User: The target is a plasmid stabilization protein from Streptomyces: MSAYRITFSAQARADLLALGELLAQEVLVGITAELGTDPHGGTSIERPLGGGPWDRVAFVAGWATVRYLVSEGPGIDPPVITVIRVIP

The starting antibody Fv, with heavy (HC) and light (LC) chains each numbered sequentially, is: VH: EVQLVQSGAEVKKPGESLKISCKGSGYTFTNHGIAWVRQMPGKGLEWMGMIDPDDSATRYSPSFQGQVTISADKSITTAYLQWSSLKASDTAMYYCARILDALFLILDYWGQGTLVTVSS VL: DIVMTQTPLSSPVTLGQPASISCRSSQSLDHSMGDTVLSWLQQRPGQPPRLLIYKASTRASGVPDRFSGSGAGTDFTLKISRVEAEDVGVYYCMQGLKAPPTFGGGTKVEIK

Computed backbone of the complex, before any changes:
Amino acid sequence: MSAYRITFSAQARADLLALGELLAQEVLVGITAELGTDPHGGTSIERPLGGGPWDRVAFVAGWATVRYLVSEGPGIDPPVITVIRVIP
Amino acid sequence: EVQLVQSGAEVKKPGESLKISCKGSGYTFTNHGIAWVRQMPGKGLEWMGMIDPDDSATRYSPSFQGQVTISADKSITTAYLQWSSLKASDTAMYYCARILDALFLILDYWGQGTLVTVSS
Amino acid sequence: DIVMTQTPLSSPVTLGQPASISCRSSQSLDHSMGDTVLSWLQQRPGQPPRLLIYKASTRASGVPDRFSGSGAGTDFTLKISRVEAEDVGVYYCMQGLKAPPTFGGGTKVEIK
């Protein structure tokens, strides 16, 4: 059971607010369901401009581009997803 | 309407410095990367590098690493390409282009180009 | 790096007739989510490049329907159903699946 704790940067929270309530809720459900259990799978790729395999982008809910960081490994329990951007 | 407007043509001598600009408008500048592409006279397109204006992360083609600097100033929605010491072989047309999204490197809008001529 | 190879280098075409341009990649451009990340660019004489087709077959905004793209994996085709005078220029394929993005060598379309 490798459930990831999901946190949001200040900018990601602002991005979600800018979407409006209904679209933000759709994205939040998608982040939990699609990334929360497998942040390296599905549409996820290493961000082309990122610093390493922990800096990732994915499509969520079929339309939102989500940039996030994955913090995992020895001494990190639970592992963490930090959402940095949500772009429609 | 998305637009990328580049600075004007430059005539320079070898050894001189140069910084050319690409101003984006009509979209949220920090939501999209900017790529720089070189086209030497009569030749094809060469990717030089790219920047994410949101965090200034950059990536260079190996051929251009150490030869140019790519930067951005998001407060004025502008990306830059600069040389510290131009060579005659830098004579070319330089384009900036917007990257559609962070997932796929698709160049959806292009600047008009900046002609740089370097001769003694 | 993914190598992009275009054929032909030059395609002289009679006005009103079709043109077909081929592009081959050294690796598959198919993404696991089903998209194929191949773009076609048009560069008219004296002008900047312009996006025509992205994701192999999707026309960019404002691109006439006489332009169509097809293909998947490593083989791709751009077709112009009826060449017009304004279609003269150089056409490039470009892969955007993996950094660094890479371009084909270009195909010059001209009226004979």

All structures and binding changes here are computed, and none is confirmed by measurement.

Does the LC D35H mutant bind less or more avidly than the starting design?

Model: About equally avidly, by prediction. Neither aspartate nor histidine at this CDR-L1 position makes steady contact with the target, which may be why losing the charge matters little. The starting design stays.

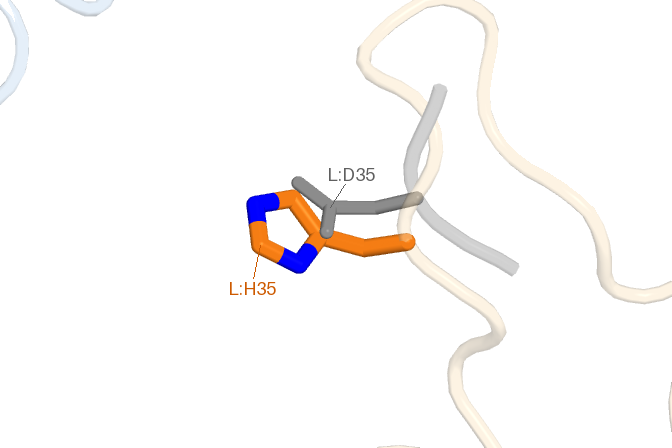
LC D35H, with the old side chain gray and the new one orange; target residues, blue in other close-ups, are too distant to appear. Here and below, any dashes link polar atoms that lie close in one sampled model; the text counts only contacts that most of the models share.

User: Is the LC S32L mutant a stronger binder than the starting design?

Model: No, it is predicted to be far weaker. The CDR-L1 serine only grazes target G42, and with leucine the complex cannot be placed reliably. A bulky hydrophobic group may fit poorly beside this target loop.

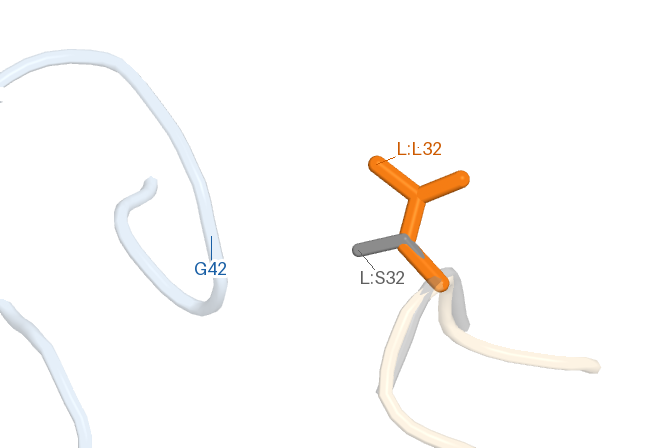
LC S32L beside target G42.

User: Does LC M33L bring about stronger binding?

Model: No, predicted binding is about the same, so methionine stays. In CDR-L1 it rests against target T43 and F59, whereas leucine reaches only T43. Methionine's contact with the aromatic ring seems dispensable.

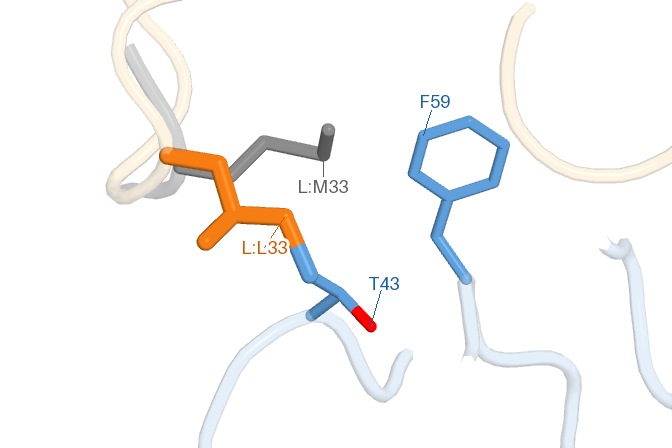
LC M33L with target T43 and F59.

User: Evaluate HC R59I: better binder, worse binder, or equivalent?

Model: A far worse binder, as modelled. The CDR-H2 arginine hydrogen-bonds to the backbone of target P48. Isoleucine's side chain cannot donate that bond, which may explain why the mutant has no dependable binding pose.

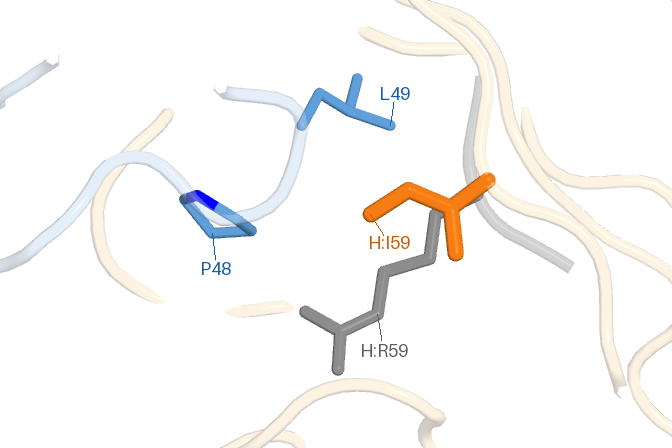
HC R59I with target P48 and L49.

User: Does HC D55W make binding less or more avid?

Model: Far less avid, by prediction. This CDR-H2 aspartate forms salt bridges with target R47 and R67, while the mutant's placement is uncertain. A large, neutral tryptophan probably suits this positively charged patch poorly.

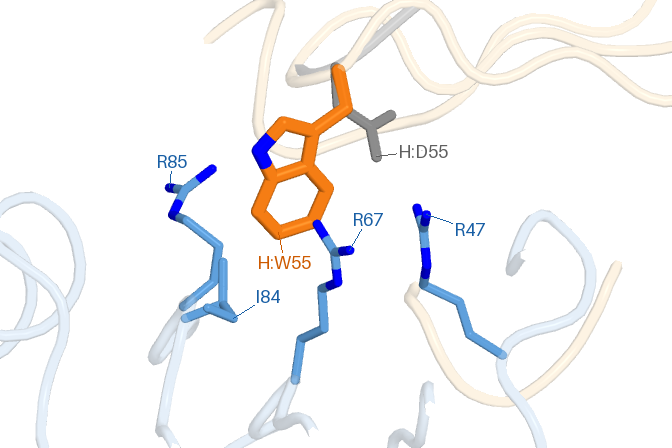
HC D55W laid onto the earlier design's pose, with target R47, R67, I84 and R85.

User: Is the HC D52E mutant a stronger binder?

Model: No, it is computed to be far weaker. The CDR-H2 aspartate makes a salt bridge with target R47. Glutamate keeps the charge, yet no reliable pose emerges, suggesting that its extra methylene misplaces the carboxylate.

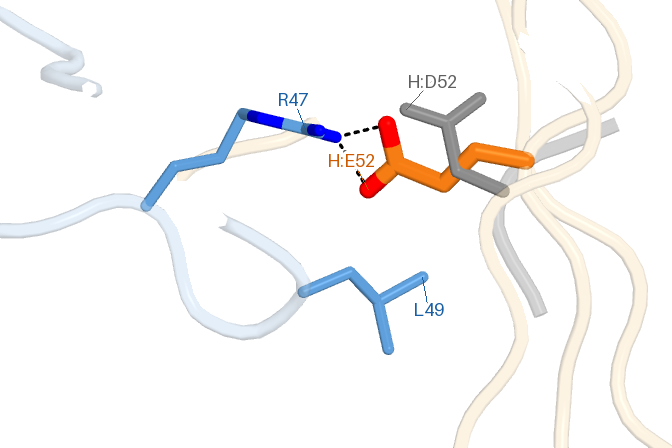
HC D52E with target R47 and L49.

User: Does HC D54R strengthen binding?

Model: No, predicted binding weakens greatly. This CDR-H2 aspartate forms a salt bridge with target R85. The mutant's contacts are uncertain, but reversing the charge likely turns attraction into repulsion.

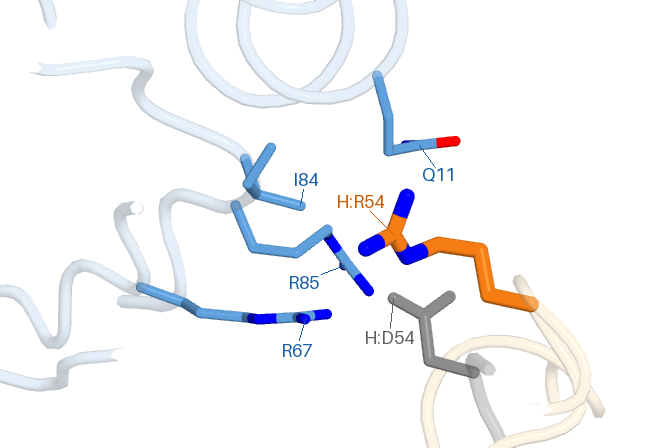
HC D54R with target Q11, R67, I84 and R85.

User: Evaluate HC I51N: better, worse, or equivalent?

Model: Far worse in the predictions. The isoleucine only brushes target L49, too little to explain the loss, and the asparagine mutant has no settled pose. Isoleucine may instead support CDR-H2 from within the antibody.

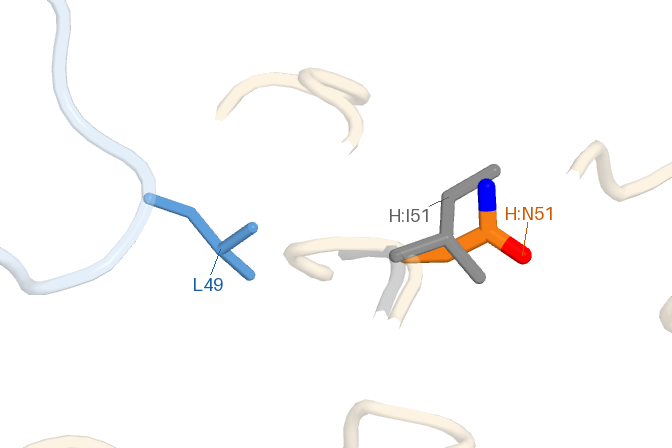
HC I51N laid onto the earlier design's pose, near target L49.

User: Does the HC A57T mutant bind less or more avidly?

Model: Less avidly, as modelled. The CDR-H2 alanine sits against target L49, and with threonine the arrangement becomes doubtful. A branched, polar side chain may crowd this hydrophobic contact.

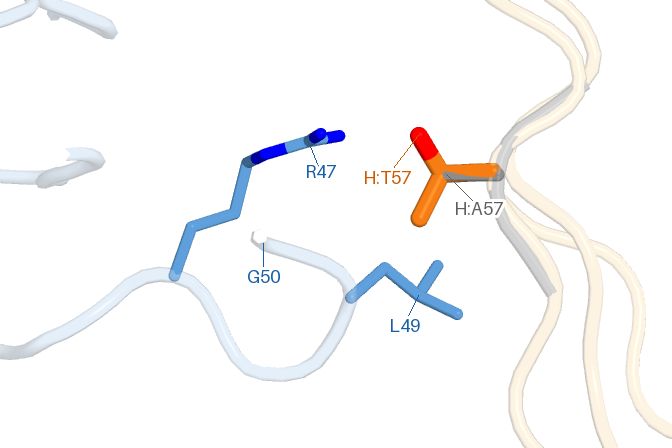
HC A57T laid onto the earlier design's pose, with target R47, L49 and G50.

User: Is the LC M33S mutant a stronger binder than the starting design?

Model: Yes, it is predicted to be stronger and becomes the best design so far. Serine keeps methionine's contact with target F59 but drops the one with target T43. Meanwhile, LC H31 gains a hydrogen bond to the backbone of target T43, HC L103 reaches target T65, and HC F104 meets target F59. Since leucine brings no gain here, a smaller, polar residue may be what lets the neighbouring loops settle.

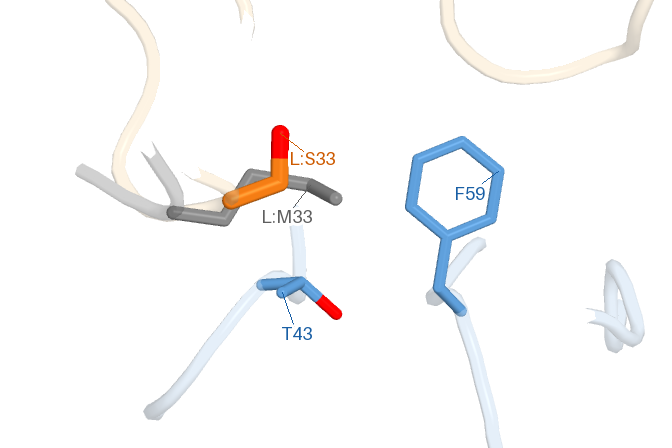
LC M33S with target T43 and F59.

User: Does HC L103N bring about stronger binding than that of the best design so far?

Model: No, predicted binding roughly matches it, and leucine stays. This CDR-H3 leucine lies across target I45, V57, A58, F59 and T65. Asparagine still touches target V57 and F59 and hydrogen-bonds to T65, while LC H31 loses its backbone hydrogen bond and LC S33 leaves target F59. The new polar bond may offset those losses.

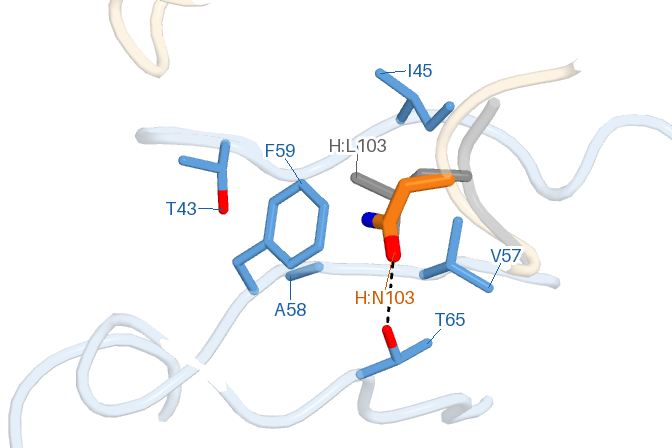
HC L103N with target T43, I45, V57, A58, F59 and T65.

User: Evaluate HC M50I: better binder, worse binder, or equivalent?

Model: A worse binder, by prediction. Both residues contact target L49 from CDR-H2, but with isoleucine HC L103 loses touch with target T65. Branching near the backbone may disturb packing that flexible methionine accommodates.

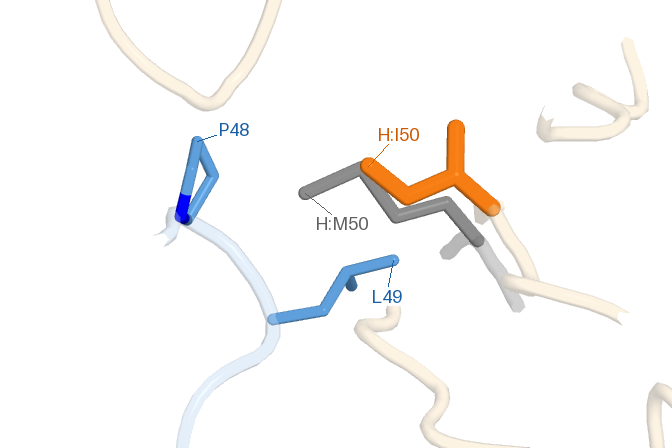
HC M50I with target P48 and L49.

User: Does the HC D101N mutant bind less or more avidly than the best design so far?

Model: Far more avidly in the predictions, so the substitution is carried forward with LC M33S. The CDR-H3 aspartate only skims target F59 and T65. Asparagine settles against target F59, and HC D52 gains contact with target L49. The two side chains are similar in size, so the likely benefit is that a neutral amide costs less to bury beside an aromatic ring than a carboxylate does.

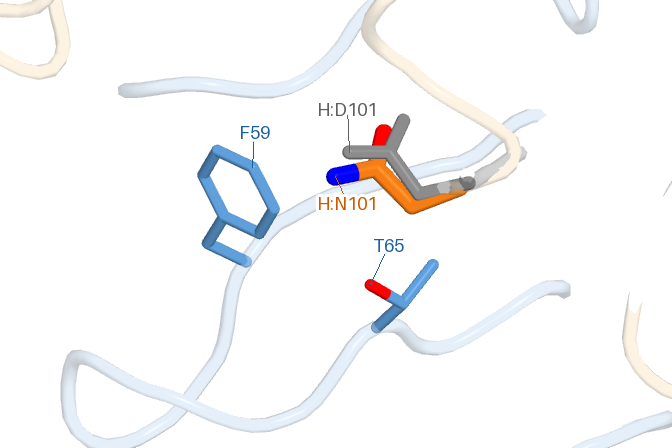
HC D101N with target F59 and T65.

User: Is the HC F104P mutant a stronger binder than that design?

Model: No, it is modelled as far weaker. Proline touches target F59 as phenylalanine does, but neighbouring HC L103 loses target V57, A58 and F59. Proline's constrained backbone probably reshapes CDR-H3. New contacts from LC H31 to target I45 and from LC S33 to target T43 do not compensate.

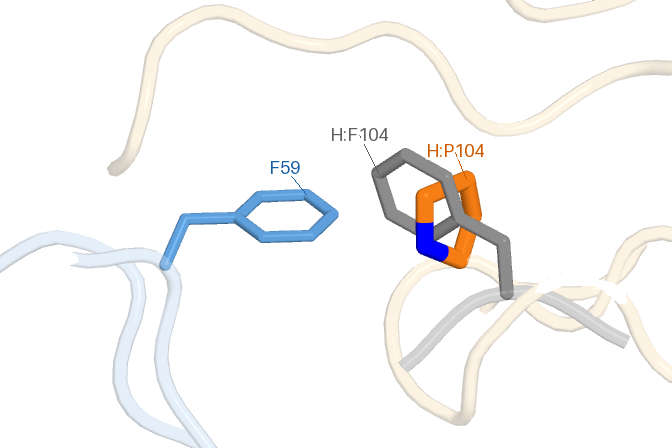
HC F104P with target F59.

User: Does LC S32T bring about stronger binding?

Model: No, computed binding is about level, and serine stays. In the best design so far, serine hydrogen-bonds to the backbone of target G42, and threonine does likewise. The shared hydroxyl may explain why threonine is tolerated, whereas leucine in the starting design is not.

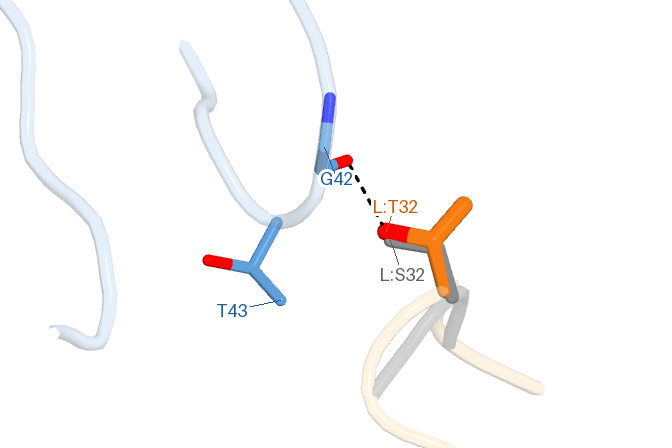
LC S32T with target G42 and T43.

User: Evaluate HC G33Y: better, worse, or equivalent?

Model: Better by prediction, making this the best design so far. The CDR-H1 glycine has no steady target contact, while tyrosine lies against target P48 and L49, apparently filling unused space. HC R59 also gains contact with target L49, HC A102 with target P48, and HC L103 with target T43. This packing seems to outweigh the loss of the hydrogen bonds from LC H31 and LC S32 and of the contact between LC S33 and target F59.

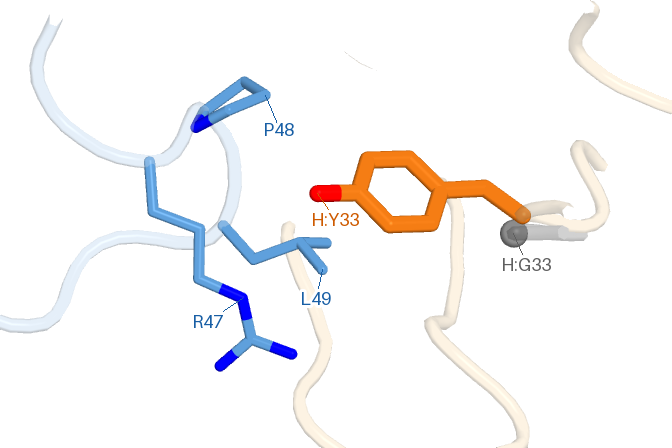
HC G33Y with target R47, P48 and L49.

User: Does adding HC A102V make binding less or more avid?

Model: Less avid, as computed. The CDR-H3 alanine fits against target P48 and V57, while valine keeps only V57. LC S32 regains its bond to target G42, but LC H31 loses a contact with target F59. The added bulk may shift a close fit, and alanine stays.

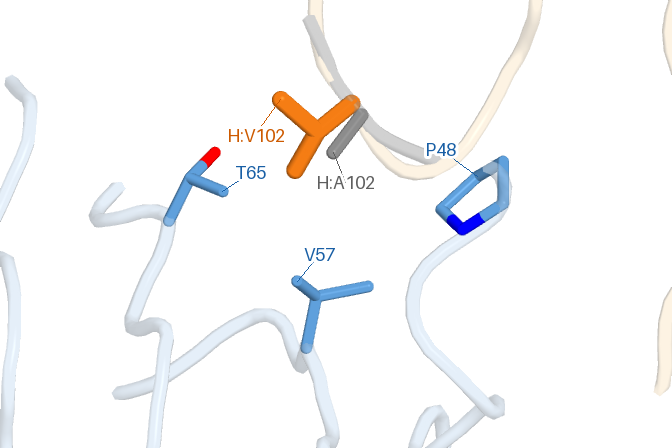
HC A102V with target P48, V57 and T65.

User: Is the HC F104I mutant a stronger binder than the best design so far?

Model: No, it is predicted to be about equivalent, so phenylalanine stays. Both side chains rest on target F59. Taken with the proline result, this suggests that an aromatic ring is optional as long as a hydrophobic residue preserves the loop's shape.

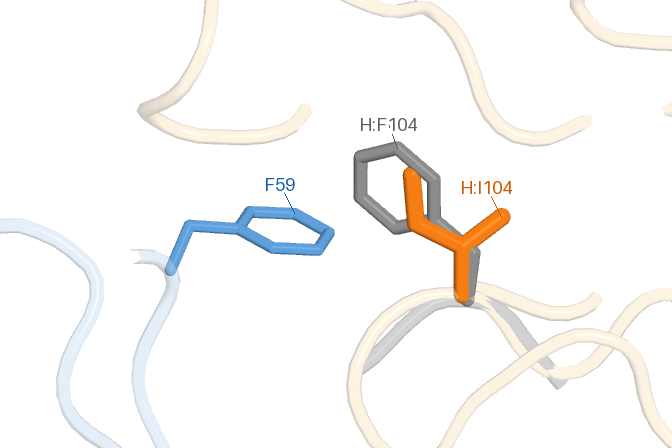
HC F104I with target F59.

User: Which design is best overall?

Model: The one combining HC G33Y/D101N with LC M33S. It is predicted to bind far better than the start, with a confidently modelled interface.

Its sequence is: VH: EVQLVQSGAEVKKPGESLKISCKGSGYTFTNHYIAWVRQMPGKGLEWMGMIDPDDSATRYSPSFQGQVTISADKSITTAYLQWSSLKASDTAMYYCARILNALFLILDYWGQGTLVTVSS VL: DIVMTQTPLSSPVTLGQPASISCRSSQSLDHSSGDTVLSWLQQRPGQPPRLLIYKASTRASGVPDRFSGSGAGTDFTLKISRVEAEDVGVYYCMQGLKAPPTFGGGTKVEIK

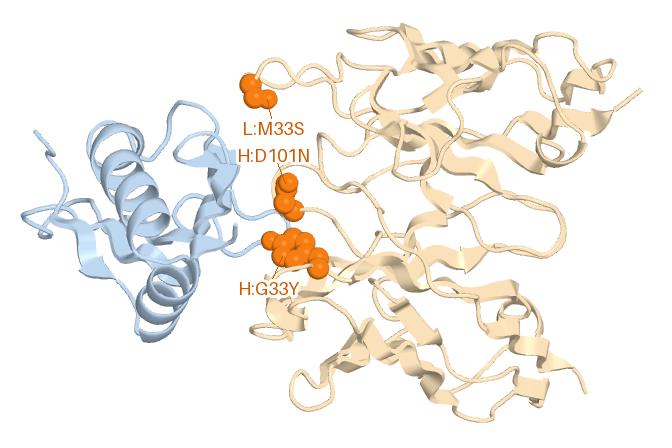
The final complex, with the target pale blue, the binder pale orange and side chains that differ from the start as orange spheres.

User: What does this target want from a binder?

Model: The predictions favor aspartates at HC 52, 54 and 55, facing target R47, R67 and R85. HC N31 and the backbone of HC T30 add hydrogen bonds to target R85. Around target P48 and L49, the preferred residues are aromatic HC Y33, flexible HC M50, small HC A57 and hydrogen-bonding HC R59.

Against the strand carrying target V57 and F59, they favor neutral HC N101, small HC A102 and a hydrophobic phenylalanine or isoleucine at HC 104. HC 103 takes either leucine for broad packing or asparagine for a hydrogen bond. Beside LC H31, which touches target T43 and F59, they favor serine or threonine at LC 32 and serine at LC 33.

They disfavor removing, reversing or lengthening the CDR-H2 acidic side chains, replacing HC I51 with asparagine, adding branched residues at HC 50, 57, 59 or 102, and placing aspartate at HC 101, proline at HC 104 or leucine at LC 32.